Reshaping a minibinder against a Paraglaciecola STAS/SEC14 domain protein

The starting design is an 80-residue minibinder that rests two helices on a STAS/SEC14 domain-containing protein from Paraglaciecola.

Target: MIEHGSFELEITGNVLILRAFDSWNYQTASRWVEETKELASHLKSNPWLCICDLTQWELATPDIHYAVLDLNLWLDENNLRYLAIVHNSALQKAVLQKSHEVFRNVEVEYFSNLDEGYAWLESVSSSLDSKNSKASNHL

Starting design: QNFFFFLFKLVRFFNFHTMERRFKKLLKKIDKEEAEKFEDVLVEVIEENDGDEEEFEERIREYAEENDLSEIFDLFMETV

Predicted complex (target, then binder):
């Protein structure tokens, strides 16, 4: 019933940005899945990128893993290509790596600070620019 | 129906999430060096186990004992 924890989602260019805060219950995770899919529907006709800032995220109740799995499968099938995970611990990273084993089309990289995550996304985005450069070539 | 598939997967992922949650609460009770050593134990167990549920806790205990972290393991198990 009552949500615990919070998140912020935004799009900048072709990058979807998640900032997650505190401990989540299932209602928060469920809303996150719904809102992520809604926002990503504006991006998914072309390859896109995502960065997840989990530095302030405490893991939530175990039942969120079905929401996490559902979203990860959807992302893999809806043109996400690069995912930067900014974690707060080796243990958090190890748990997330298990959940990310479902990805076949998404390259996932893990960072201990946000600046490195953004730098990586900038470095890989040039390979996506070849698909988007058709529109850019007229500018 | 899907209930049996969910039960198996729920137990597997429950263990991973429970361990991380307990560890984060444990951080408040131990010093940094102890925390780093115990985190390495947990990471190794996760990397070696693809959801073998009952052995998971026993493996953590065994590795903690090998590393002189038995008291830390006891605190870990008290954390919810």

Binder helix 1 lays F6, L10, F13 and F14 along the target helix bearing P62, H65 and Y66, and H17 reaches the target's loop residue L59. Binder helix 2 meets a second target helix around A90, L91, A94 and K98. All structures and effects here are computed, and none has been confirmed by experiment. Each mutant is built on the best design so far, the template, and compared with it.

The first mutant is H17L, in helix 1, where the histidine leans on target L59. With leucine introduced, predicted affinity holds steady. It keeps L59 and adds P62, so the imidazole seems dispensable here. The template is unchanged.

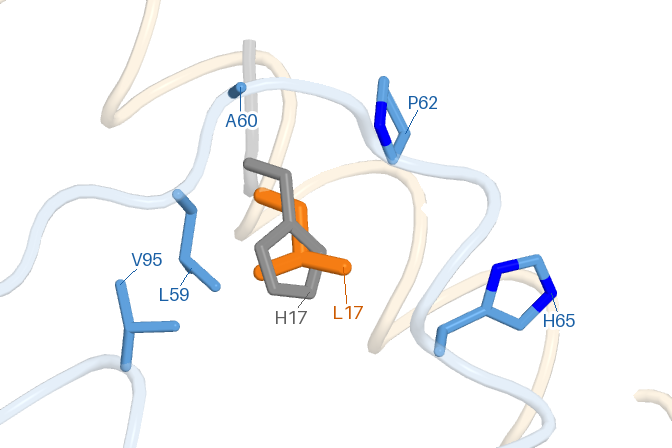
H17L near target L59, P62 and H65, with the old side chain gray, the new one orange and target residues blue. In every panel, a dashed line is a polar contact in that particular model; only those that persist from model to model count as bonds in the text.

F16G/E20M/G51A changes two helix 1 residues, F16 against target V95 and K98 and E20 against L91, plus a loop glycine with no regular contact. For this mutant, modelled affinity declines, and no reliable pose emerges. Glycine removes a ring and tends to loosen helices, but the three effects cannot be separated.

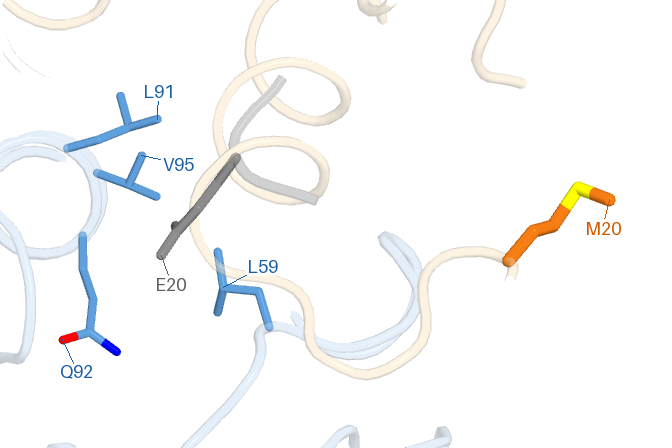
E20M, overlaid on the template's pose, near target L59, L91, Q92 and V95.

In L10I/E20R/E47F, the leucine sits on target H65 and Y66, E20 on L91, and E47 of helix 2 grazes K98. Predicted affinity sinks far below the template's, and the binder cannot be placed with confidence. Branching near the backbone, charge reversal and added bulk are all plausible causes.

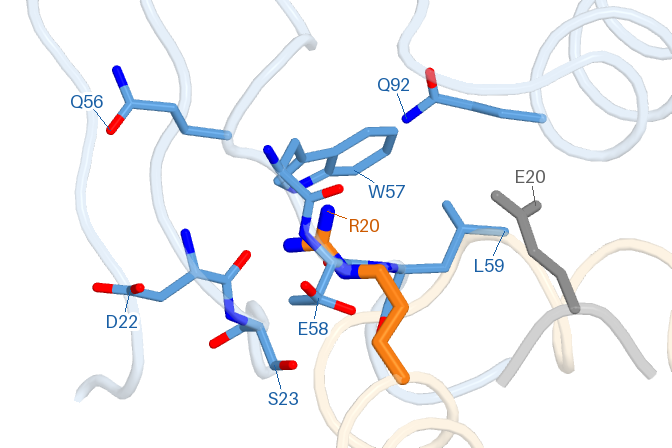
E20R, overlaid on the template's pose, near target W57, E58, L59 and Q92.

E39R replaces a helix 2 glutamate that lies against target A90 and L91 and hydrogen bonds to their backbone. This one is probably much looser, with no dependable pose. The carboxylate likely caps the exposed amides at the start of that target helix, which arginine cannot do.

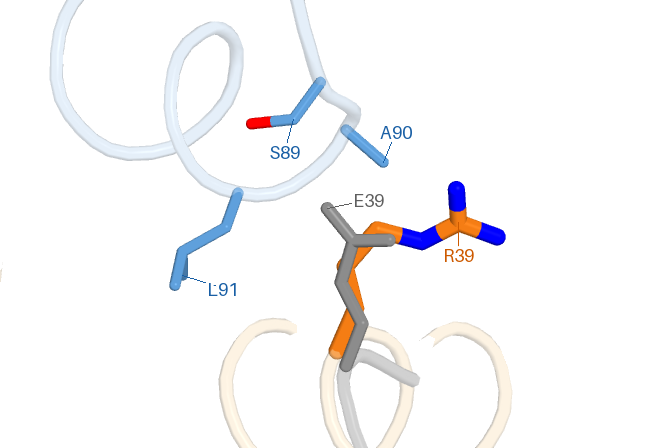
E39R, overlaid on the template's pose, beside target S89, A90 and L91.

E39L puts a hydrophobic side chain against the same backbone. With leucine there, computed affinity falls sharply and the pose is again uncertain. Since a neutral residue also loses, the missing hydrogen bond acceptor is the likeliest explanation. E39 stays.

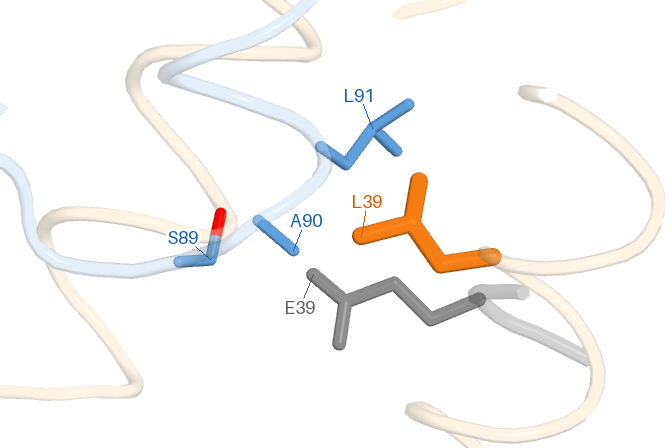
E39L, overlaid on the template's pose, beside target S89, A90 and L91.

F13L/F14Y alters neighbors in helix 1 that touch target H65 and P62, respectively. For this pair, predicted affinity improves, and it becomes the template. L13 now reaches H65, L69, K98 and S99, while Y14 covers P62 and H65 and makes a backbone hydrogen bond to H65. Leucine may fit between the two target helices better than a ring, though the mutations share the credit.

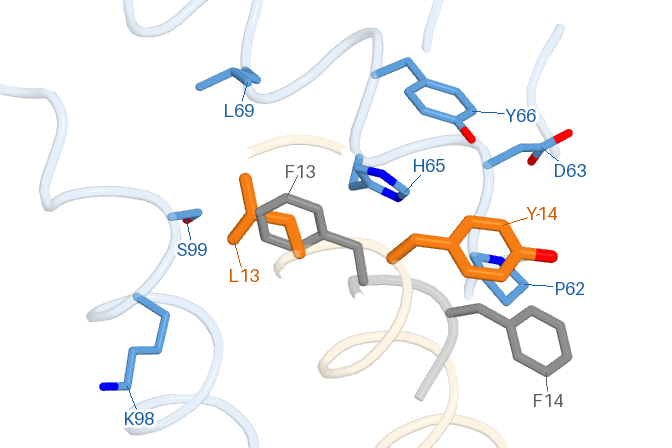
F13L/F14Y among target P62, H65, L69, K98 and S99.

K9L removes a helix 1 lysine that forms a salt bridge with target E101. Affinity probably rises above the template's, and L9 is carried forward. It packs against target L69, while binder H17 gains a hydrogen bond to the A60 backbone. Covering hydrophobic surface seems worth more here than the ion pair.

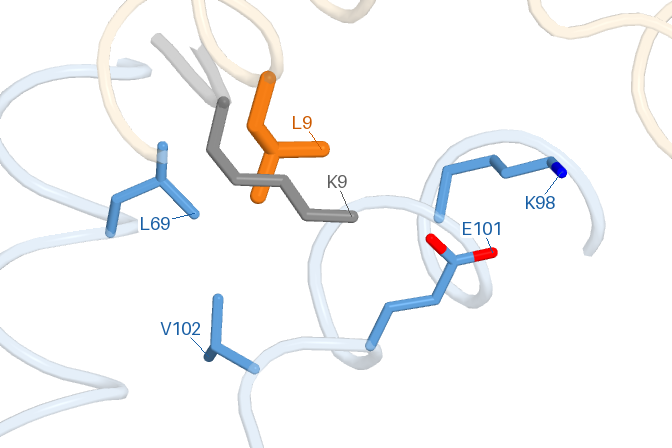
K9L near target L69, K98, E101 and V102.

M19F changes a helix 1 residue with no consistent hold on the target. It comes out as probably tighter and joins the template. The phenylalanine makes no lasting contact either, so the interface does not explain the gain.

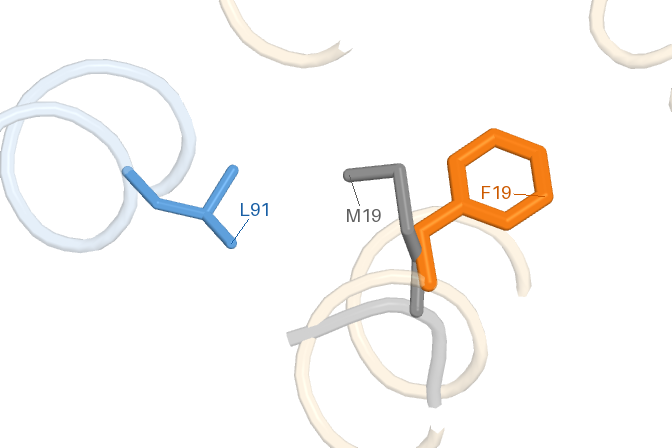
M19F with target L91.

Q1N/F16G/E47Q combines a change at the free N-terminus with replacement of F16, now resting on target K98, and E47, which brushes Q97 and K98. With these introduced, predicted affinity drops steeply. N1 and Q47 behave like their predecessors, but G16 only skims V95, making the lost ring the leading suspect.

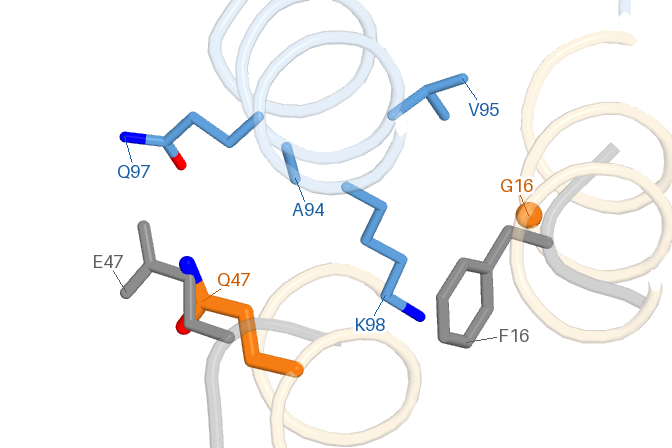
E47Q and F16G near target A94, V95, Q97 and K98.

F16G/H17F takes the same ring off target K98 and replaces H17, which touches L59, T61, P62 and H65 and hydrogen bonds to H65 and the A60 backbone. For this mutant, computed affinity declines. F17 settles against P62, I64, H65, V68 and V95 without those bonds, and binder L13 leaves K98. The new packing apparently cannot cover the combined losses.

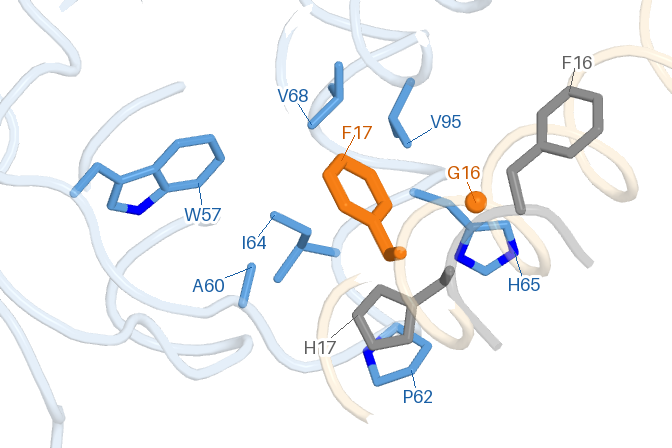
H17F and F16G near target P62, I64, H65, V68 and V95.

Q1H/L9E/R21Y changes the free terminus, the leucine on target L69, and a helix 1 arginine lying on L59. Affinity probably slips below the template's. E9 touches L69 and V102, Y21 spreads over L59, T61 and P62, and binder H17 loses its bond to A60. A carboxylate beside hydrophobic residues may be costly, but it is not tested alone.

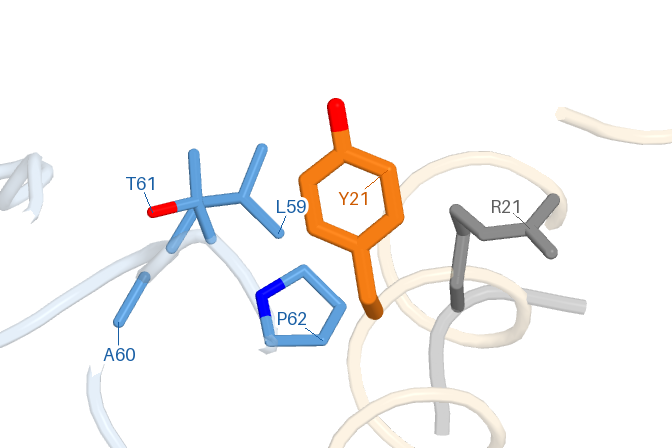
R21Y beside target L59, A60, T61 and P62.

R21K swaps that arginine on target L59 for another positive residue. The prediction is for much looser binding, without a trustworthy pose. Keeping the charge is evidently not enough, and the one contact hardly explains so large an effect.

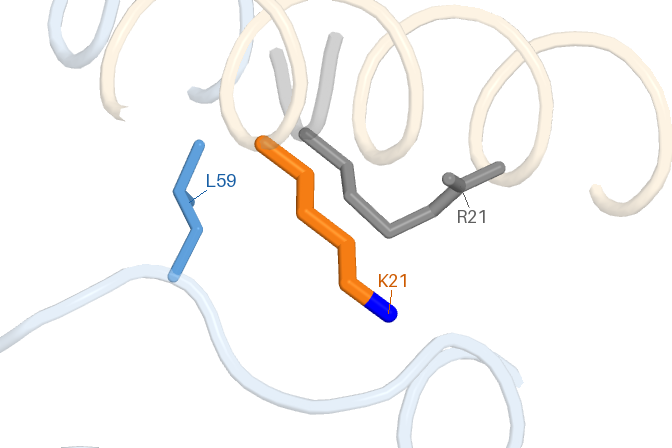
R21K beside target L59.

L10G strips the side chain that nestles among target H65, Y66 and L69. With glycine there, modelled affinity falls a long way and no convincing pose remains. The likely cost is both a hole in the interface and a floppier helix 1.

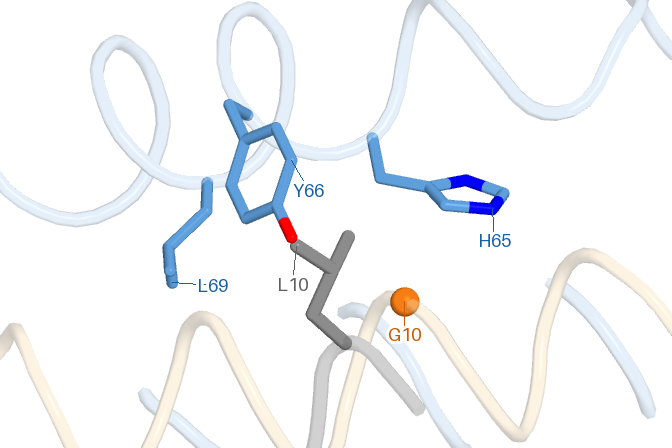
L10G facing target H65, Y66 and L69.

Q1N/R12Q/R21M changes the terminus, R21 on target L59, and R12 of helix 1, which pairs with E101 but sits close to the like charge of K98. For this combination, predicted affinity improves, giving a new template. Q12 only grazes K98, M21 keeps L59, and binder F5 and L9 now pack on E101. Relieved repulsion and a nonpolar partner for L59 could both contribute.

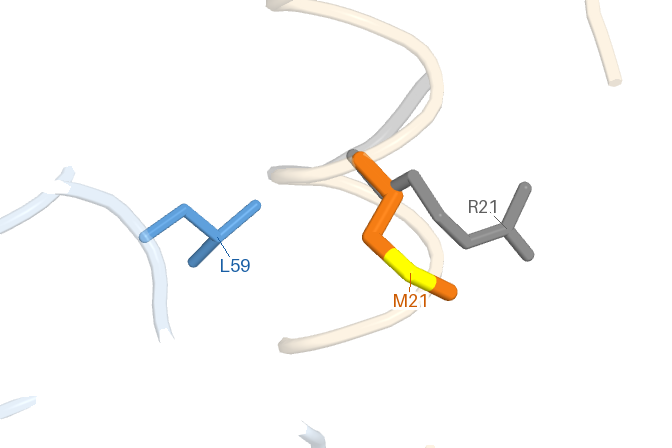
R21M beside target L59.

F8L alters a helix 1 residue that makes no regular target contact. Affinity probably stays level, and the template keeps F8. Leucine also stays clear of the target, which fits the lack of effect.

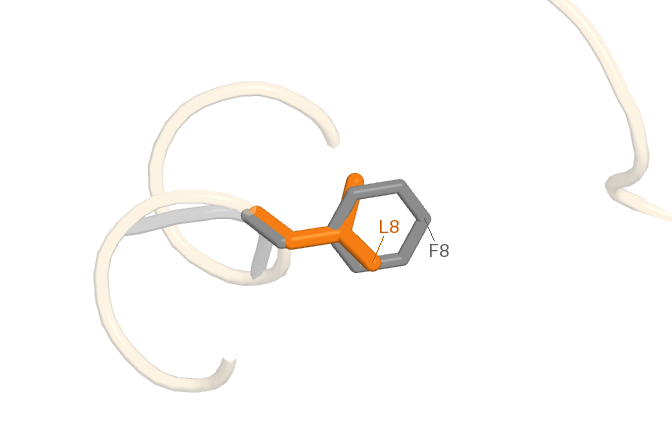
F8L, with no target residue close enough to draw.

L10A/E20M replaces the leucine on target H65, Y66 and L69 and the glutamate now against L59, L91 and V95. This mutant is expected to bind far more loosely. A10 retains only Y66, and M20 trades L59 for Q92. The shrunken contact at position 10 echoes L10G, though the methionine may add to the loss.

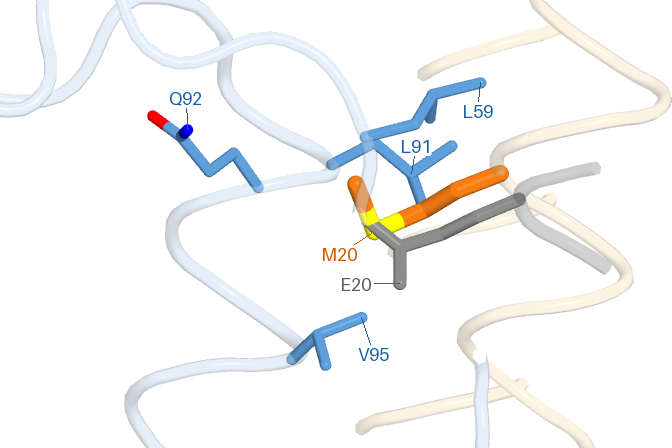
E20M near target L59, L91, Q92 and V95.

F16G/I46V trims F16 on target K98 and I46 of helix 2 on A94. With both introduced, predicted affinity falls heavily, and the binder finds no secure placement. Two supports on one target helix shrink together. Every mutant containing F16G has lost ground, although always with other mutations present.

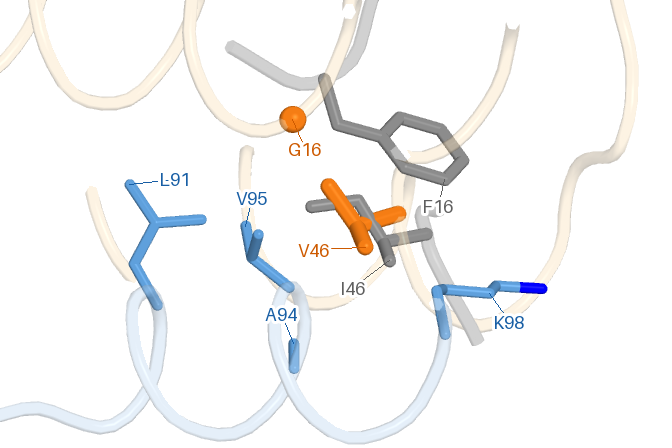
I46V and F16G near target L91, A94, V95 and K98.

H17F, on its own, replaces the histidine that touches target L59, P62 and H65 and hydrogen bonds to A60 and H65. For this mutant, computed affinity holds steady, so H17 stays. The ring packs on P62, I64, H65, V68 and V95, perhaps offsetting the lost bonds. This points to F16G as the liability in F16G/H17F, although the templates differ.

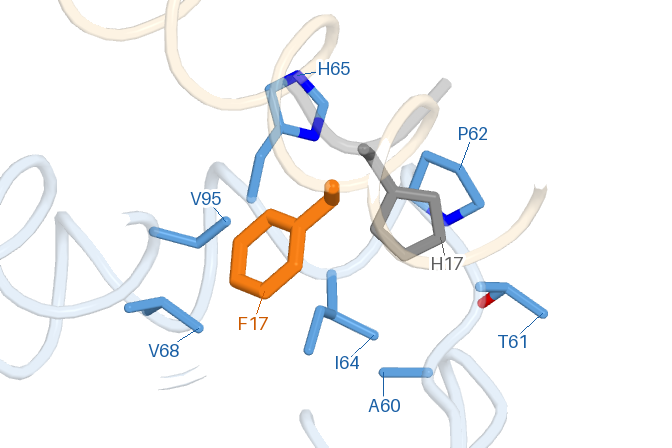
H17F near target A60, P62, I64, H65, V68 and V95.

The best design is therefore Q1N/K9L/R12Q/F13L/F14Y/M19F/R21M, with a confidently modelled interface and predicted binding far better than at the start.

Final design: NNFFFFLFLLVQLYNFHTFEMRFKKLLKKIDKEEAEKFEDVLVEVIEENDGDEEEFEERIREYAEENDLSEIFDLFMETV

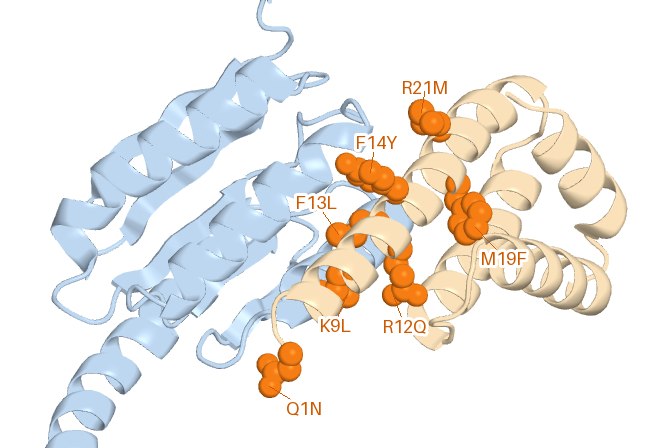
The final complex, with the target pale blue, the binder pale orange and side chains that differ from the start as orange spheres.

The predictions favor a hydrophobic stripe on helix 1, with F6 and leucines at 9, 10 and 13 covering the target's H65, Y66 and L69, and Y14 on P62 and H65. They favor keeping F16 against K98, and a glutamate at 39 to accept a hydrogen bond from the backbone at L91. Binder F23, L42, V43 and I46 supply nonpolar packing around target L91 and A94. The best design also has a neutral residue at 12, methionine on target L59 and phenylalanine at 19, though the first two were never isolated and the last is unexplained. Position 17 tolerates histidine, leucine or phenylalanine, and position 8 accepts leucine.

The predictions argue against small residues at 10, arginine or leucine at 39, and lysine at 21. Less directly, they disfavor glycine at 16, a charge at 9 and replacing E20, which was only ever changed alongside other positions.